Mutating a nanobody against a NUDIX hydrolase

The target was a NUDIX hydrolase with this sequence: MLILIAGPYRSGTNDDPALIAQNMHQMEEVALAVYRKGHMPVCGEWTALPLIKTAGSTQLGDAIFNELFHPAAVRLIDHCDGVLRVGGPSSGADEMMREAERKGKLRFWALDEITNRILTAPTD

The starting nanobody, numbered sequentially along its chain, was: QLQLQESGPGLVKPSETLSLTCTVSGGPVLDELYYRGWIRQPPGKGLEWIGHIYFSRSTFYNPSLENRVTISVDTSKNQFSLKLSSVTAADTAVYYCARGDLVRAEPYYFDYRGQGTLVTVSS

In silico complex, binder last:
Amino acid sequence: MLILIAGPYRSGTNDDPALIAQNMHQMEEVALAVYRKGHMPVCGEWTALPLIKTAGSTQLGDAIFNELFHPAAVRLIDHCDGVLRVGGPSSGADEMMREAERKGKLRFWALDEITNRILTAPTD
Amino acid sequence: QLQLQESGPGLVKPSETLSLTCTVSGGPVLDELYYRGWIRQPPGKGLEWIGHIYFSRSTFYNPSLENRVTISVDTSKNQFSLKLSSVTAADTAVYYCARGDLVRAEPYYFDYRGQGTLVTVSS
């Protein structure tokens, strides 16, 4: 499955770069776990942030950032099989879960809700 | 049944390194469902996040402490450790090892912790 990881980016950080980096890294640790289950993870930030930079954004939360950040992630859901909700309070992440529901996508709230692919085990 | 048990010296001299170990029972210390961390409570103050380590072994530290903190894992002993260098009296606190749920918790939040161990920094 292609699974979008939806979690807080700026939420709970007061725009502190270190706290934003921590939110992003926690989503990426989850993404690594999803990959090791035999699925393909994606974070909306992986596509949205390079687009925002290329469009000429100069500040976190400026007009260009706000134009692209959430809508890019919503468009990406169209190509996903599901969305995994991670982290603490985030209205943006909660909207990703509502968008997944509206689009008929699978929704997950824990890693153990995602079935492992059968891994090749050492055999006889 | 998960258990976290802190161990280490309760008294540390100023300028020395505080060293604590957490022994994990009931599951592997490196588990993709959880991150492992250290928090402390100075006398009369609230809980303070020190840092944590992910199953990838990536580490994140409190910026106010980052130059003095090292968190590491020993999978052979099913343990993770804290080293805090150059301690002062301000580092006197109850120290807890802890676990956070990778998916359900915000960073810096822990859903389970040990009983805690008092470490006093004194001459």

All structures and binding effects described here were computed, and none was measured.

The first mutant carried p.Val103Trp in CDR3. Binder Val103 lay against target Val30, Val86 and Leu111, and shared a backbone hydrogen bond with target Gly87. The mutant's predicted affinity came out behind that of the starting design, which remained the reference. No reliable bound arrangement emerged. The indole was probably too large for a hydrophobic patch that suited valine.

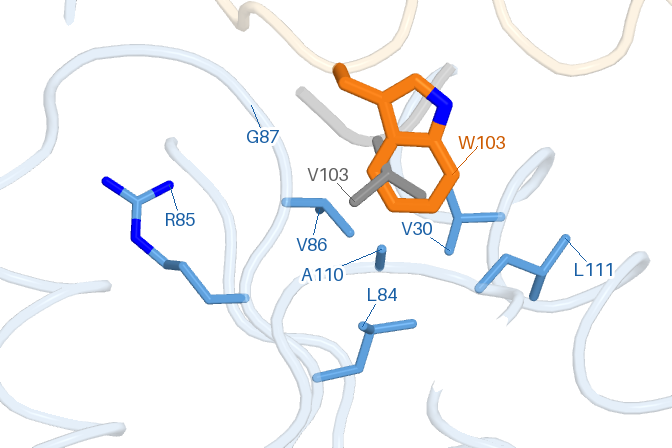
Binder p.Val103Trp, with the old side chain gray, the new one orange, and target residues including Val30, Val86, Gly87 and Leu111 blue. Dashes in these pictures mark polar contacts in a single prediction; a bond that most other predictions lack is treated as absent in the text.

The next mutant paired p.Phe60Val in CDR2 with p.Glu106Arg in CDR3. Binder Phe60 had rested on target Gln22 and His25, and binder Glu106 on target Pro89. This mutant was predicted to bind more tightly, and it became the reference. Val60 kept the Gln22 contact, while Arg106 lay against target Gly88. Binder His52 lost its hydrogen bond to Gln22, and binder Leu102 its packing against target Gln26. A smaller residue at 60 may have fitted the target helix better, but this comparison could not apportion the credit.

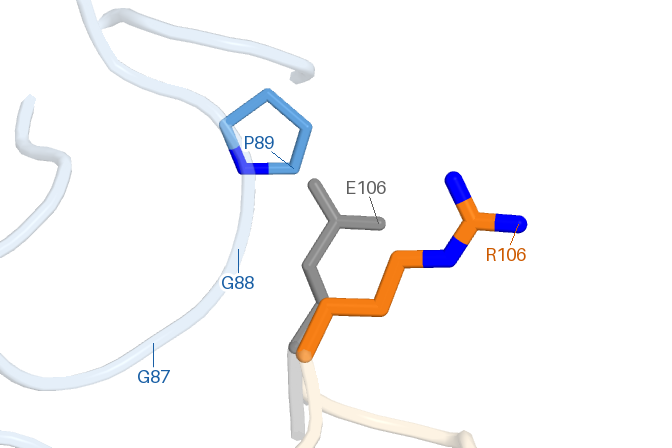
Binder p.Glu106Arg beside target Gly87, Gly88 and Pro89.

Mutations p.Glu32Ile in CDR1 and p.Tyr54Gly in CDR2 came together. Binder Glu32 only grazed target Lys37 and Leu111, whereas binder Tyr54 hydrogen-bonded to target Gln22 and Gln26 and leaned on His25 and Glu29. The result was predicted to be a far poorer binder than the reference and was dropped. It could not be placed with confidence. Removing the tyrosine's ring and hydroxyl seemed the likelier cause, though neither mutation was tested alone.

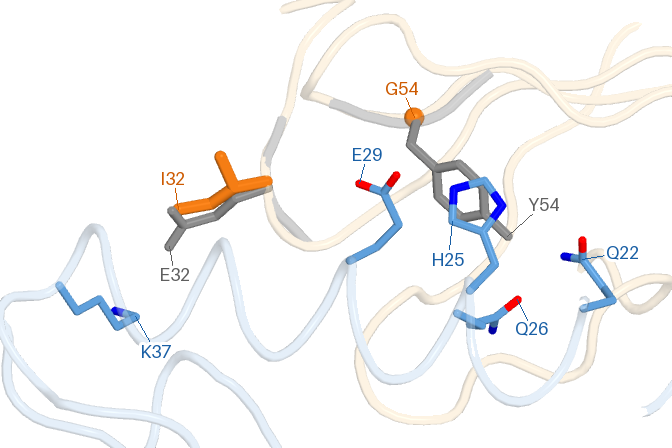
Binder p.Glu32Ile and p.Tyr54Gly, laid onto the reference pose, with target Gln22, His25, Gln26, Glu29 and Lys37.

Another mutant combined p.Val60Tyr in CDR2 with p.Arg104Asn in CDR3. Binder Val60 contacted target Gln22, and binder Arg104 brushed target Gly87, Trp109 and Ala110. For modelled binding, the pair was very harmful, and the reference stood. The new contacts were uncertain. Tyrosine may have crowded the target helix, or asparagine may have altered the CDR3 conformation.

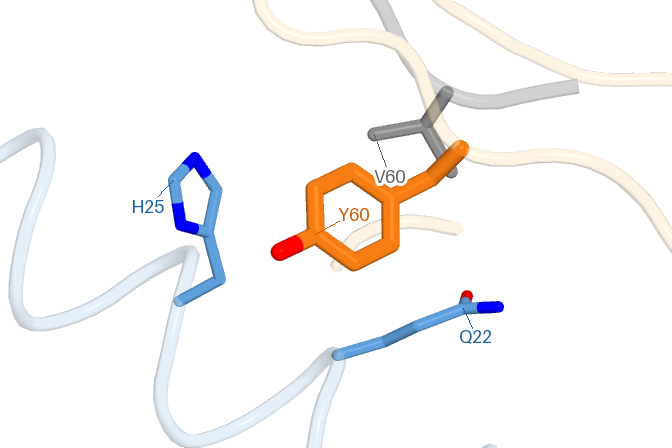
Binder p.Val60Tyr with target Gln22 and His25.

Within CDR3, p.Ala105His was joined by p.Arg106Gln. Binder Ala105 had marginal contact with target Gln26, Gly87 and Gly88, and binder Arg106 rested on Gly88. With these mutations, the binder ranked about level with the reference in predicted binding, and they were not kept. His105 stayed as lightly engaged as the alanine, Gln106 skimmed the same residues and target Pro89, and binder Tyr108 lost its packing against target Leu19. The arginine's charge therefore did not appear essential.

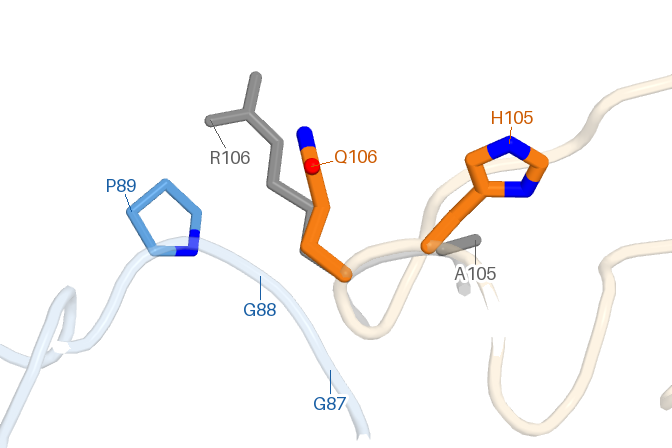
Binder p.Ala105His and p.Arg106Gln near target Gly87, Gly88 and Pro89.

The single mutation p.Arg104Phe replaced the CDR3 arginine that lay just within reach of target Gly87, Trp109 and Ala110. The computed verdict was a loss, so Arg104 stayed. No dependable complex was obtained, and the arginine's faint contacts did not explain the result. A long, charged side chain may have suited the loop or its exposure to solvent.

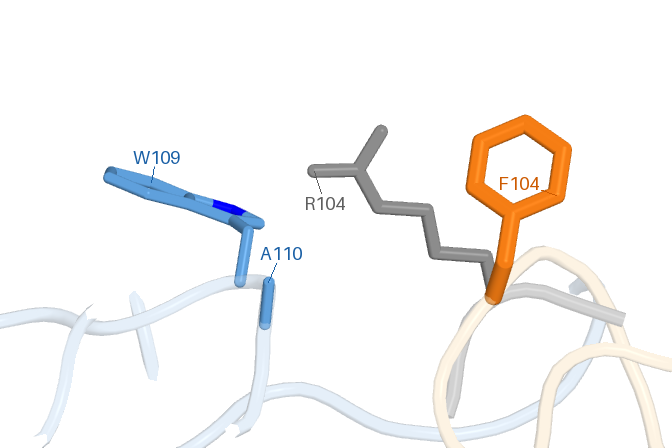
Binder p.Arg104Phe beside target Trp109 and Ala110.

Also in CDR3, p.Leu102Phe changed a residue whose side chain met target Glu29 and Val30 and whose backbone hydrogen-bonded to target Gln26. Set against the reference, its predicted affinity came out far behind, and it was discarded. Its position on the target was unresolved. Although still hydrophobic, the rigid ring probably could not fit where leucine had without displacing the backbone.

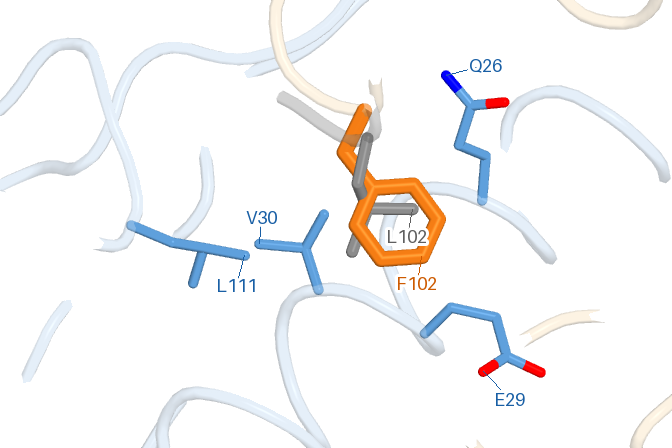
Binder p.Leu102Phe among target Gln26, Glu29, Val30 and Leu111.

In CDR2, p.Tyr54Asn was combined with p.Ser56Ile. Binder Tyr54 spanned target Gln22, His25, Gln26 and Glu29, and binder Ser56 hydrogen-bonded to that same glutamate. This mutant was expected to bind far more loosely and was set aside. It had no well-defined binding mode. Isoleucine lacks a hydroxyl to offer the carboxylate, and asparagine lacks tyrosine's reach, so either could have contributed.

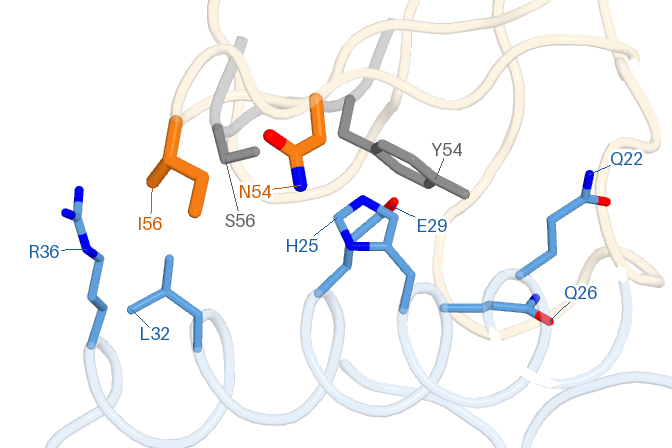
Binder p.Tyr54Asn and p.Ser56Ile with target Gln22, His25, Gln26, Glu29, Leu32 and Arg36.

Then p.Tyr54Asn was made alone, replacing the ring that lay on target His25 and Glu29 while retaining binder Ser56. The prediction was a far poorer binder than the reference, which was kept. Again the contacts could not be assigned. This mutation was thus sufficient for a large loss, suggesting that a short polar side chain could not reproduce tyrosine's combination of packing and hydrogen bonding.

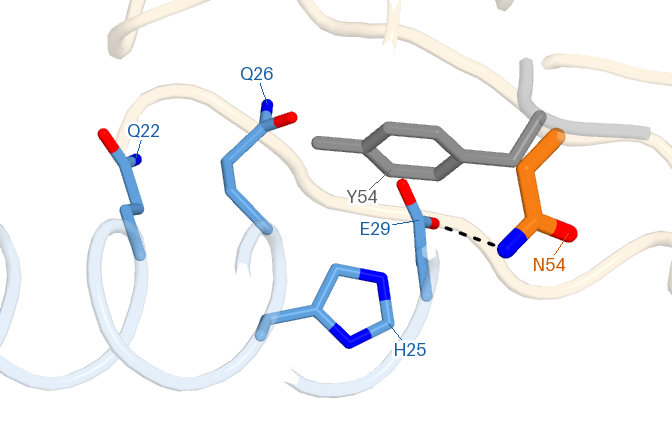
Binder p.Tyr54Asn facing target Gln22, His25, Gln26 and Glu29.

The following mutant carried p.Tyr54Thr and p.Phe55Asn in CDR2. Binder Tyr54 held its usual contacts along the target helix, while binder Phe55 only grazed target Arg36. For predicted binding, these mutations were severely harmful, and neither was retained. No trustworthy placement was found. Asn55 may have contributed, but threonine fitted the pattern of glycine and asparagine, with each smaller residue at 54 accompanying a large loss.

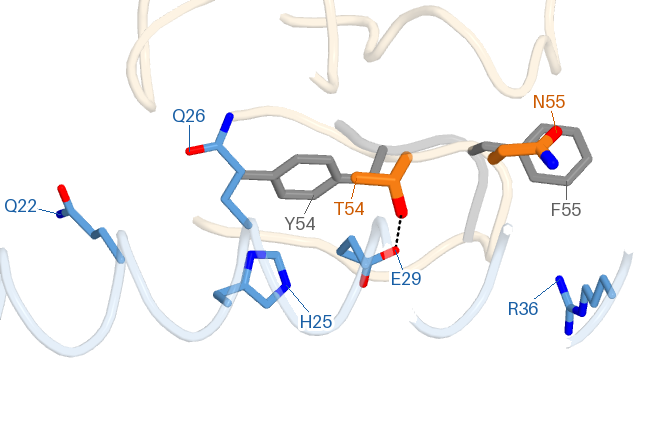
Binder p.Tyr54Thr and p.Phe55Asn with target Gln22, His25, Gln26, Glu29 and Arg36.

In CDR1, p.Tyr35Val replaced a residue in light contact with target Gln26. With it, the binder ranked above the reference in predicted binding and took its place. Val35 made no lasting target contact. Elsewhere, binder Tyr54 gained packing against target Gln26, binder Ser58 a hydrogen bond to target Glu29, and binder Val60 contact with target His25. Binder Pro107 lost its packing against Gln26, as did binder Tyr108 against target Leu19 and Gln22. Removing the bulky ring may have let CDR2 settle closer, at some cost to CDR3.

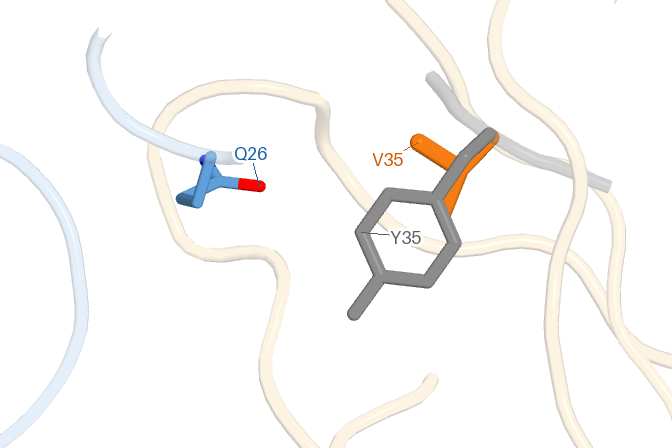
Binder p.Tyr35Val near target Gln26.

On that background, p.Ser56Lys in CDR2 was paired with p.Ala105Val in CDR3. Binder Ser56 hydrogen-bonded to target Glu29, and binder Ala105 skirted target Gln26 and Gly87. The computed verdict was a large loss, leaving the reference unchanged. The bound geometry was unclear. Despite its complementary charge, lysine may have been too long to replace serine beside Glu29, or branched valine may have strained CDR3.

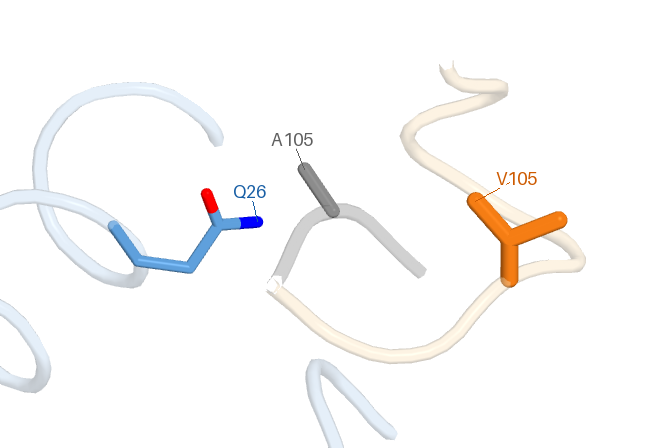
Binder p.Ala105Val, laid onto the reference pose, beside target Gln26.

Mutation p.Arg36Tyr changed a binder CDR1 residue with no persistent target contact. Its predicted affinity came out ahead, and this mutant became the reference. Tyr36 likewise made no stable contact, but binder Phe55 now lay against target Leu32 and Ala33, and the backbone of binder Val103 gained a hydrogen bond to target Gln26. The benefit was presumably indirect, perhaps through better support of the binding loops.

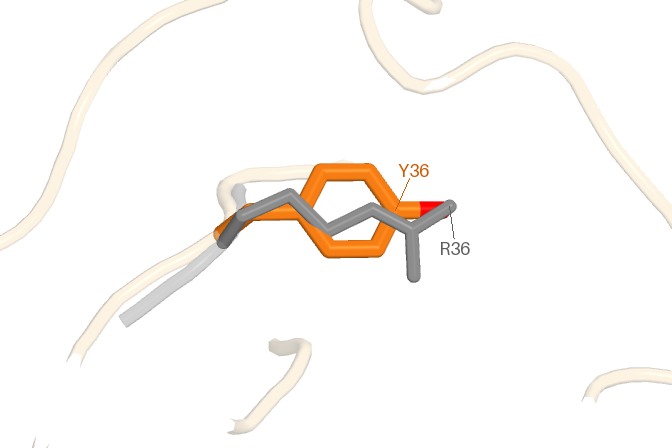
Binder p.Arg36Tyr, with no target residue near enough to be drawn.

Next, p.Val60Phe restored the starting residue in CDR2, where valine now touched target Gln22 and His25. This mutant was predicted to bind far more loosely, so Val60 stayed. Phe60 reached target Ala21 as well as Gln22 and His25. Binder Glu32 gained a salt bridge to target Arg36, and binder Ser58 packed against His25, but the backbone of binder Tyr61 lost its hydrogen bond to Gln22. The ring may have propped that stretch of backbone away from the helix, outweighing the added contacts. This isolated a preference for valine over phenylalanine, at least on this background.

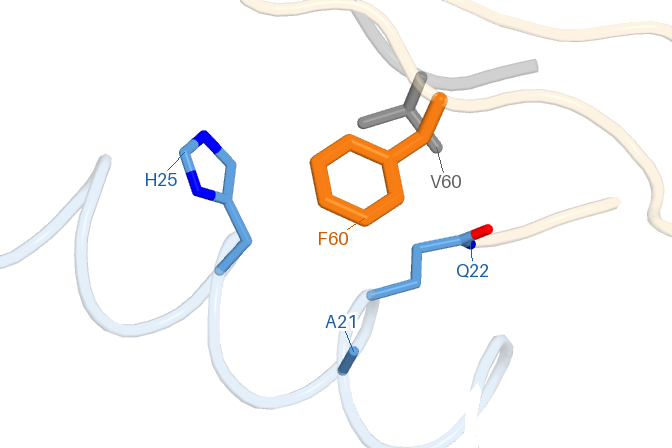
Binder p.Val60Phe with target Ala21, Gln22 and His25.

Nearby in CDR2, p.Ser58His replaced a serine that, in this reference, hydrogen-bonded to target His25. The mutant was modelled as a poorer binder and was not kept. His58 rested against His25 without that hydrogen bond, and binder Val60 lost its own His25 contact. The imidazole probably crowded a spot better served by a small hydroxyl group.

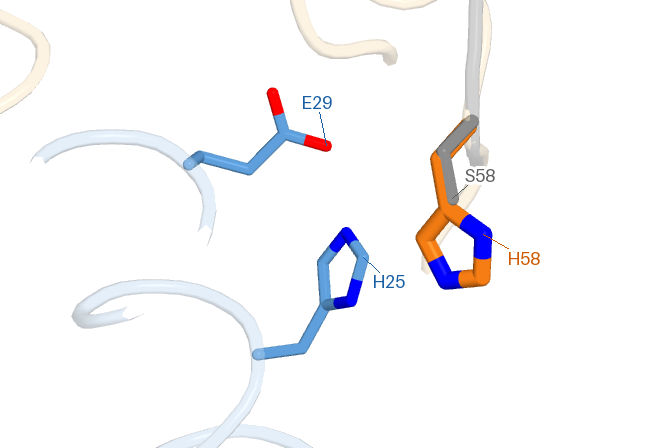
Binder p.Ser58His beside target His25 and Glu29.

The best design overall carried p.Tyr35Val, p.Arg36Tyr, p.Phe60Val and p.Glu106Arg. It ranked far above the start in predicted binding, and its interface was modelled with moderate confidence. Its sequence was: QLQLQESGPGLVKPSETLSLTCTVSGGPVLDELYVYGWIRQPPGKGLEWIGHIYFSRSTVYNPSLENRVTISVDTSKNQFSLKLSSVTAADTAVYYCARGDLVRARPYYFDYRGQGTLVTVSS

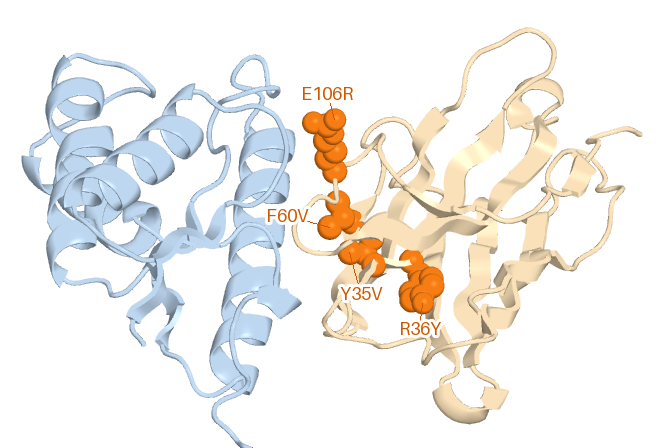
The whole final complex, with the target pale blue, the binder pale orange, and side chains differing from the start shown as orange spheres.

The predictions favored a binder whose CDR2 fitted closely along the target helix from Gln22 to Ala33. That meant an aromatic, hydrogen-bonding Tyr54, small hydroxyl side chains at binder 56 and 58 for target Glu29 and His25, and a compact Val60 next to the backbone hydrogen bond from binder Tyr61 to target Gln22. Binder Phe55 covered target Leu32 and Ala33. In CDR3, they favored the aliphatic Leu102 and Val103 on the target patch formed by Val30, Val86 and Leu111, with the loop's backbone bonded to target Gln26 and Gly87. Binder 105 and 106 tolerated histidine and glutamine together, while Val35 and Tyr36 appeared to help indirectly.

The predictions argued against shrinking binder Tyr54, placing bulky rings at binder 58, 60, 102 or 103, and replacing binder Arg104 with phenylalanine. Giving up binder Ser56 also looked risky, although it was only ever changed alongside another residue. Overall, they favored side chains that fitted the available space and preserved hydrogen bonds over larger ones that merely reached more of the target.